# Designing a minibinder for a DUF7832 domain-containing protein

The target is a DUF7832 domain-containing protein from Leucobacter.

Target sequence: MAKLDDVKWHTGGDFPADVPASAGATHMGMFLAWAAQAGLLATEHEVGLGDTVTALRARTITPGTAIRTACDGVLSGELFSQRGGRFAEAYYDADEGSYLDDYADEFWDTGETIYHVPDSWVSYDRIAARVSERYEVWLAAKGRARGLERARGLGHGHESGADD

Starting binder: MSAEEEVLREVARQSPESGDPGLKAAGERYIREAKEAGEPISAEGLREWLEENYFEKRERARRQLKDRKRRA

Backbone model:
Amino acid sequence: MAKLDDVKWHTGGDFPADVPASAGATHMGMFLAWAAQAGLLATEHEVGLGDTVTALRARTITPGTAIRTACDGVLSGELFSQRGGRFAEAYYDADEGSYLDDYADEFWDTGETIYHVPDSWVSYDRIAARVSERYEVWLAAKGRARGLERARGLGHGHESGADD
Amino acid sequence: MSAEEEVLREVARQSPESGDPGLKAAGERYIREAKEAGEPISAEGLREWLEENYFEKRERARRQLKDRKRRA
């Protein structure tokens, strides 16, 4: 599984001096929390995230805190279900229309830098709506179009061709 | 066409069919800040403001989030 993101990638360079290093986890946490709500994280017995998923769904821990305390500052593909991992690989850091782009576009004016976005459920609700839209488009493009084609063909059977 | 209507039309022109969800909010911010400062608003003023305040900040935020991953 590929590493998608790491807090240490953000805390160097132009990282603001007036926020803690943990601010590098905020955008990572928003995606993790969205995946928890969407049922796209790996199960507890696979990666040990069950308590964290429960806390994220109950909103008793902030999204960025979950990255720091349960994921050791790393967002990797192994944290996700098979479907969640495929979506994350396609979307998180895509060249166009990526999660990182959507996050930047949503919060460009929230503070002095992108790392000044509060690690809060208010922030989560803003970005989660966009992520859900991206997921629905991605899911429909990958599976629903083929399923619809089969349903149209299945006026006569399960596959195009002889059975129909 | 009023100056405000001209600015809103320019926002729409710069938000093509693919959409840019932050651009509408940025245009509204331009109008508000110019009014608070007592400065005229115009499509040209919007374009300059967007370059200095929206596109540059958005591009910097995008680079901060993405380029480090590619180099790590």

All structures and binding outcomes here are computed predictions, with no affinity measurements behind them.

## Candidate 1

Q: What does A25→R do in the binder's second helix?

A: The modelled interaction gets stronger, and this candidate becomes the incumbent. Alanine has no lasting contact with the target. Arginine reaches target E106, forming a salt bridge and a hydrogen bond to its backbone, which apparently outweighs the nearby positive charge of target R126.

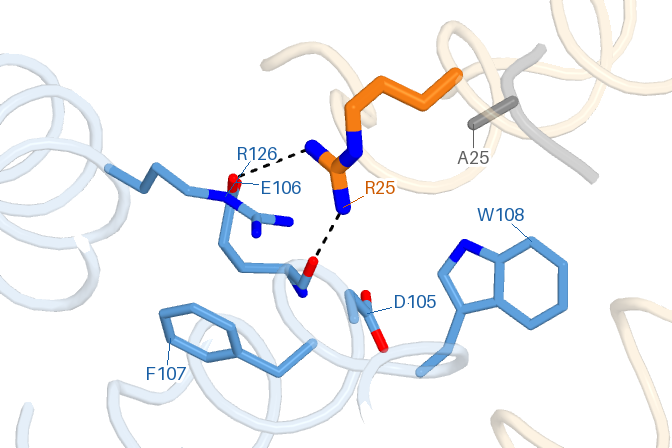
A25→R near target E106 and R126, with the old side chain gray, the new one orange and target residues blue. In every panel, a dashed line is a polar contact in that particular model; some don't hold up in repeat predictions, and the text doesn't count them.

## Candidate 2

Q: How do Q64→D and K66→R fare in the third helix?

A: Predicted binding is about the same, so the incumbent stays. Glutamine hydrogen-bonds with the backbone at target I114 and Y115, which aspartate only grazes. Arginine keeps lysine's salt bridge to target D101 but drops its contacts with A94 and L100. These losses do not explain the level result.

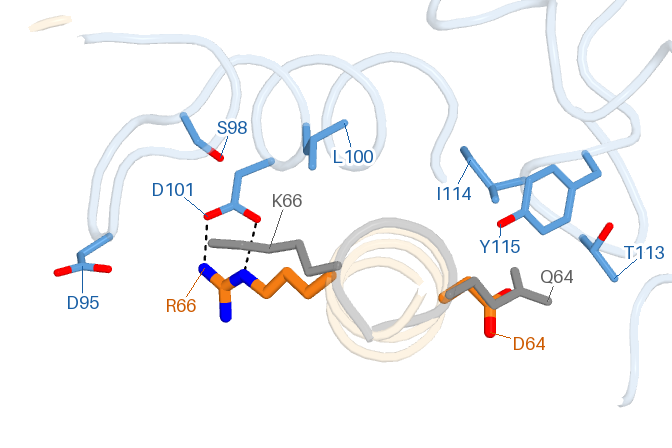
Q64→D and K66→R with target L100, D101, I114 and Y115.

## Candidate 3

Q: What follows from R25→G?

A: The candidate is expected to be a weaker binder and is set aside. Glycine loses both links to target E106, supporting the idea that arginine's reach and charge matter. Its flexibility may also loosen the helix.

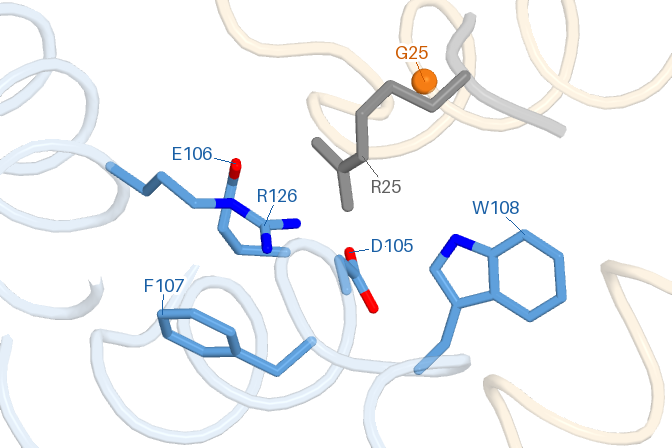
R25→G near target E106 and R126.

## Candidate 4

Q: What about R29→K in the second helix with L65→Q in the third?

A: The modelled interaction holds roughly steady, and the incumbent remains. Lysine rests against target W108 instead of pairing with D109. Glutamine leaves most of leucine's largely hydrophobic patch, including target H27, I114 and Y115, keeping L100 while reaching W9 and the L4 backbone. The binder shifts, and new backbone hydrogen bonds to target D105 may compensate.

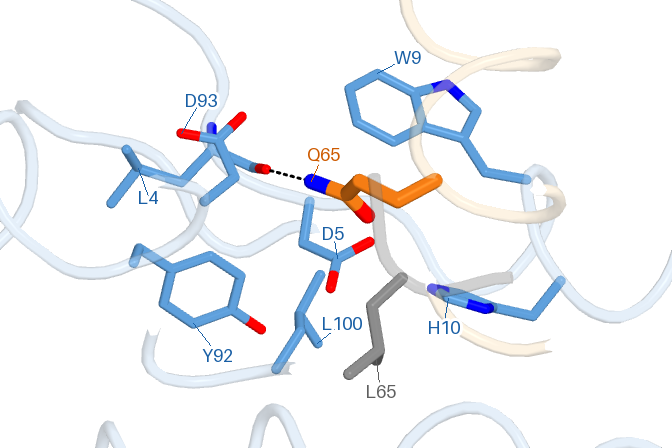
L65→Q near target L4, W9 and L100, with the old binder laid onto the new pose.

## Candidate 5

Q: Where do G22→S in the second helix and R58→N in the third lead?

A: The model makes binding less likely, so neither is kept. Both new side chains hydrogen-bond to target D105. However, glycine's backbone bond to target W108 disappears, as do those from binder S18 and G19 to target R130. The trade seems unfavorable, though neither substitution can be blamed individually.

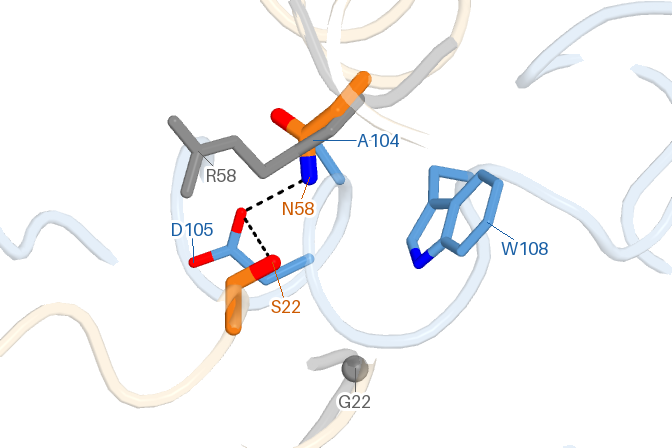
G22→S and R58→N with target A104, D105 and W108.

## Candidate 6

Q: How does the third helix take F55→Y and Q64→R?

A: This candidate is expected to be a stronger binder, and both substitutions carry forward. Position 55 makes no sustained target contact either way. At 64, arginine exchanges glutamine's contacts with target I114 for a salt bridge to D14 and hydrogen bonds to the H10 and G12 backbones, while still engaging Y115. That network is the likelier explanation, but no candidate tests it alone.

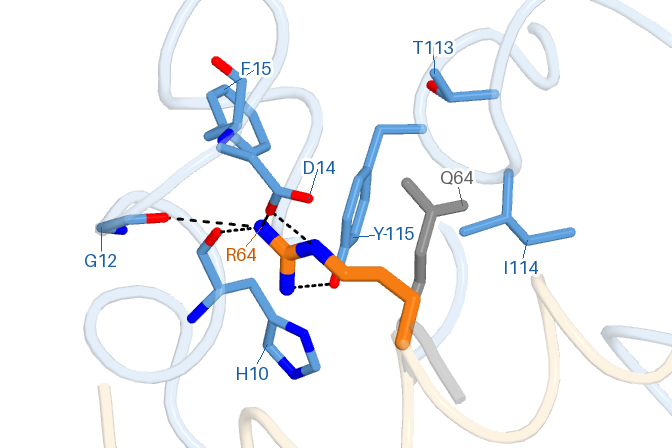
Q64→R with target H10, G12, D14 and Y115.

## Candidate 7

Q: What comes of W49→I and R62→K, both in the third helix?

A: Binding becomes far less likely by the model, and the incumbent stands. Previously, tryptophan lies against target W108 and arginine bridges to D101 and D105. The candidate cannot be placed reliably on the target, so its contacts are unknown. Losing the aromatic surface, arginine's broad charged tip, or both could be responsible.

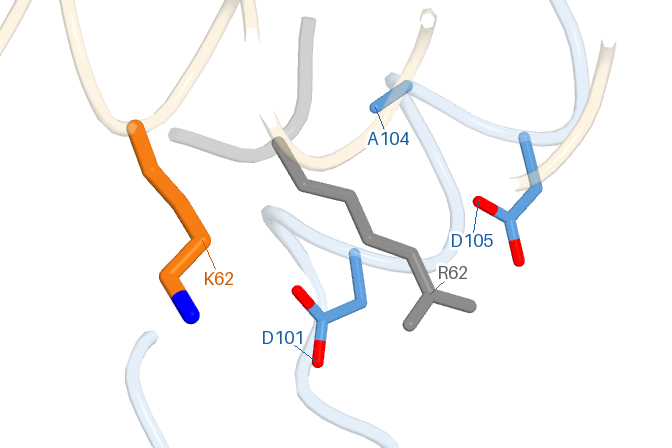
R62→K near target D101, A104 and D105, with the variant laid onto the earlier pose.

## Candidate 8

Q: What is the effect of K66→W?

A: The modelled interaction gets weaker, so lysine stays. Tryptophan touches target D93 and L100 and hydrogen-bonds to D101, but loses the D101 salt bridge and the bond to the A94 backbone. Binder R64 also lets go of target H10 and Y115. This acidic spot seems to prefer a positive charge.

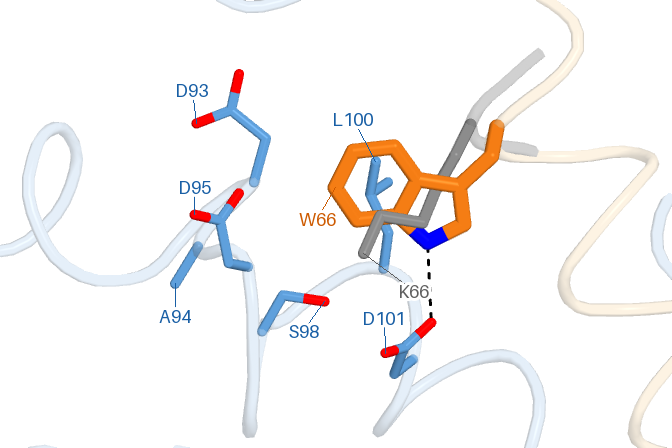
K66→W with target D93, A94, L100 and D101.

## Candidate 9

Q: How does R25→D combine with Y54→K in the third helix?

A: The result is expected to be a much weaker binder and is discarded. Aspartate forfeits arginine's salt bridges to target E106 and D109, which would tend to repel it. Lysine still touches target W108, but without tyrosine's ring. The binder moves and loses its backbone bonds to target R130. Either substitution could contribute.

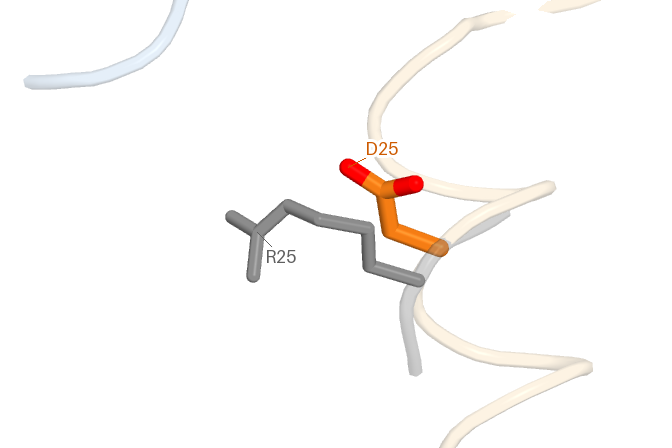
R25→D, with the old binder laid onto the new pose and no target residue close enough to draw.

## Candidate 10

Q: What happens with R62→M and L65→V?

A: By the model, this candidate is less likely to bind, and it goes no further. Methionine touches target L100 and D101 but cannot reproduce arginine's salt bridges. The shorter valine retains only target L100 from leucine's patch, and the binder repositions. Lost charge and lost packing are both plausible causes.

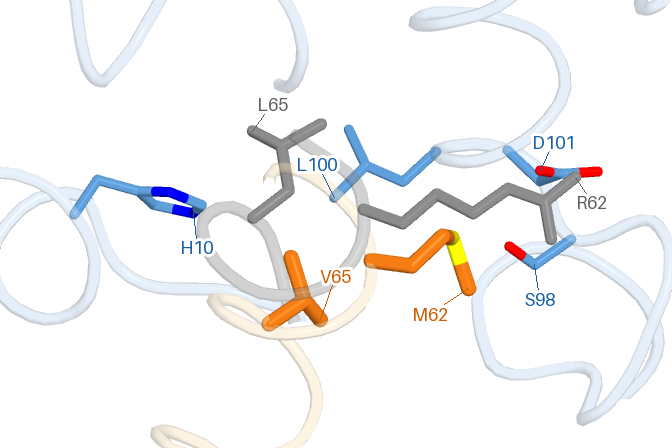
R62→M and L65→V near target L100 and D101, with the old binder laid onto the new pose.

## Candidate 11

Q: What does Y54→F do on its own?

A: The modelled interaction weakens, so tyrosine is retained. Both rings lie against target W108, leaving the direct contacts uninformative. Elsewhere, binder S18 and G19 lose their bonds to target R130, so the hydroxyl may help position that loop indirectly.

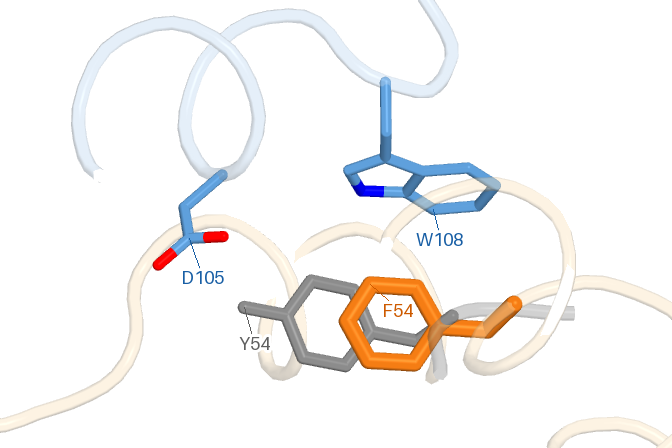
Y54→F with target D105 and W108.

## Candidate 12

Q: And L65→M?

A: A weaker binder is expected, and leucine stays. Methionine covers nearly the same patch, keeping target H27, L100, I114 and Y115 while exchanging A104 for Y103. The contacts offer little explanation, though its greater flexibility may carry a cost.

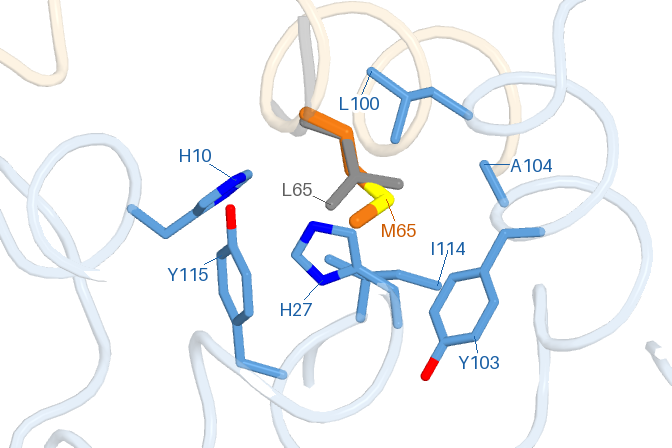
L65→M with target H27, L100, Y103, A104, I114 and Y115.

## Candidate 13

Q: What does D20→S do in the loop before the second helix?

A: The modelled interaction gets much stronger, making this the new incumbent. Aspartate puts a negative charge beside target D105, whereas serine hydrogen-bonds to it. Binder Y54 and the G22 backbone now bond to D105 too, although binder R58 loses its salt bridge there. Relieving the repulsion probably lets these groups settle around the target's carboxylate.

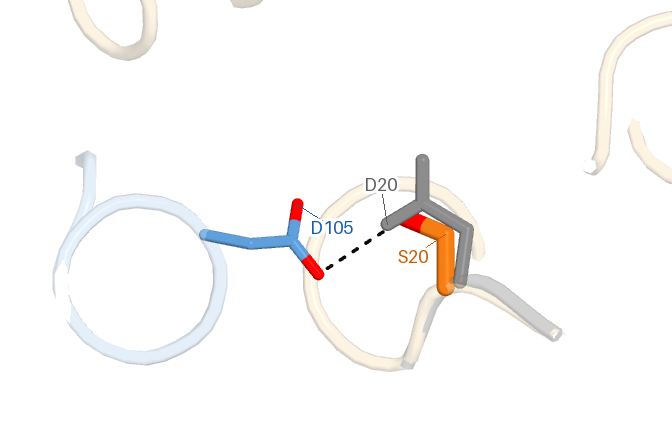
D20→S with target D105.

## Candidate 14

Q: How does K57→R fare in the third helix?

A: Predicted binding is essentially unchanged, so lysine remains. Arginine preserves the contact with target W108 and adds hydrogen bonds to the W108 and G111 backbones. These may merely replace bonds to water.

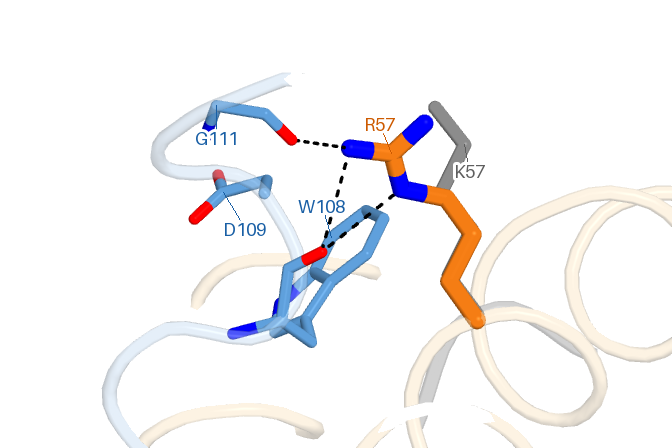
K57→R with target W108, D109 and G111.

## Candidate 15

Q: What follows from L65→Y?

A: The model finds the candidate far less likely to bind, and it is dropped. Tyrosine keeps target L100 but leaves H27, I114 and Y115 for L4, D5, W9, H10 and D93. The binder shifts, separating its K57, R58 and A61 from their partners. The ring is probably too bulky for leucine's place.

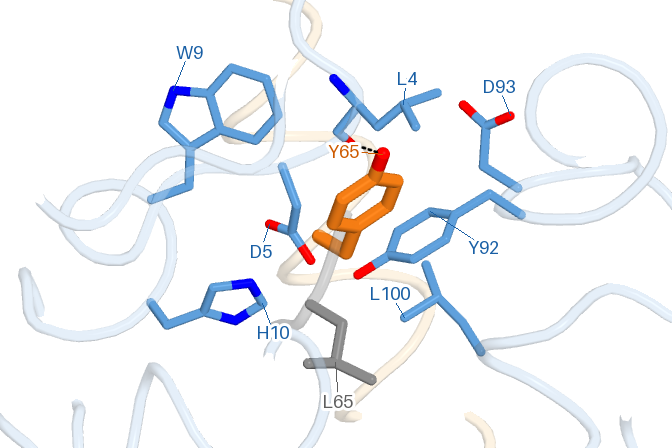
L65→Y near target L4, W9, D93 and L100, with the old binder laid onto the new pose.

## Candidate 16

Q: What about reversing a charge with K57→E?

A: The modelled interaction is about as strong as before, and the incumbent stays. Glutamate also rests against target W108, although binder R29 loses its salt bridge to target D109. With lysine, arginine and glutamate performing alike, charge seems to matter little at 57.

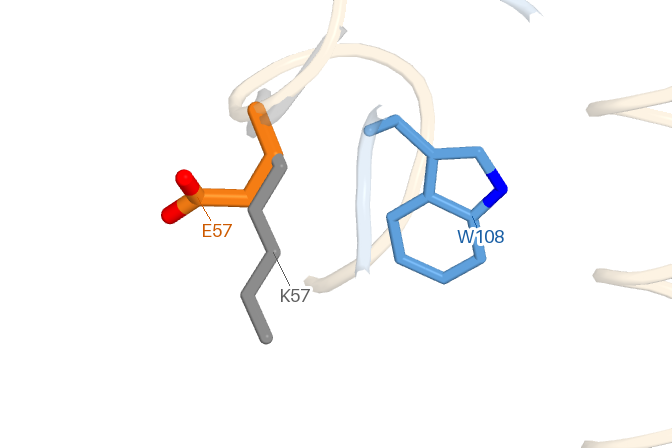
K57→E with target W108.

## What this target wants

The best design is candidate 13, carrying D20→S, A25→R, F55→Y and Q64→R. It is expected to be a much stronger binder than the start, and its interface is predicted with confidence.

Final binder: MSAEEEVLREVARQSPESGSPGLKRAGERYIREAKEAGEPISAEGLREWLEENYYEKRERARRRLKDRKRRA

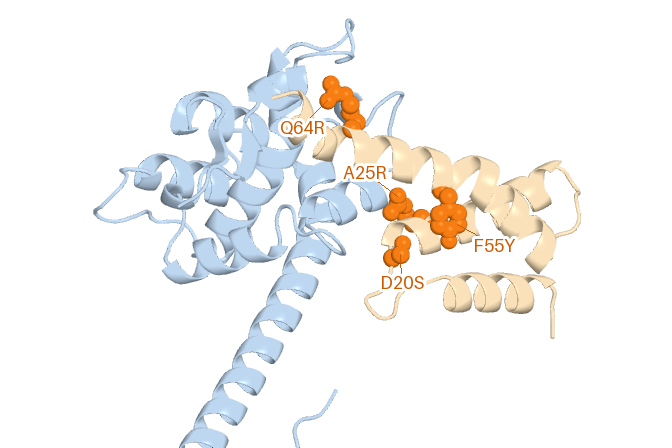
The final complex, with the target pale blue, the binder pale orange and side chains that differ from the start as orange spheres.

The predictions favor positive side chains facing the target's acidic surface: binder R25 against target E106 and D109, binder R62 and K66 against target D101, and probably binder R64 against target D14. Beside target D105, they favor a small, neutral hydrogen-bond donor such as serine at binder position 20.

They also favor leucine at binder position 65, among target H27, L100, I114 and Y115. No replacement improves on it, and glutamine draws level only alongside another substitution and in a shifted pose. Around target W108, they favor keeping binder Y54 and, less certainly, W49, while binder position 57 accepts long side chains of either charge.

The predictions argue against negative charge at binder position 20, stripping the positive charge from 25, and bulky rings at 65 or 66. They also suggest protecting the backbone bonds from binder S18 and G19 to target R130, which vanish in several candidates predicted to be weaker.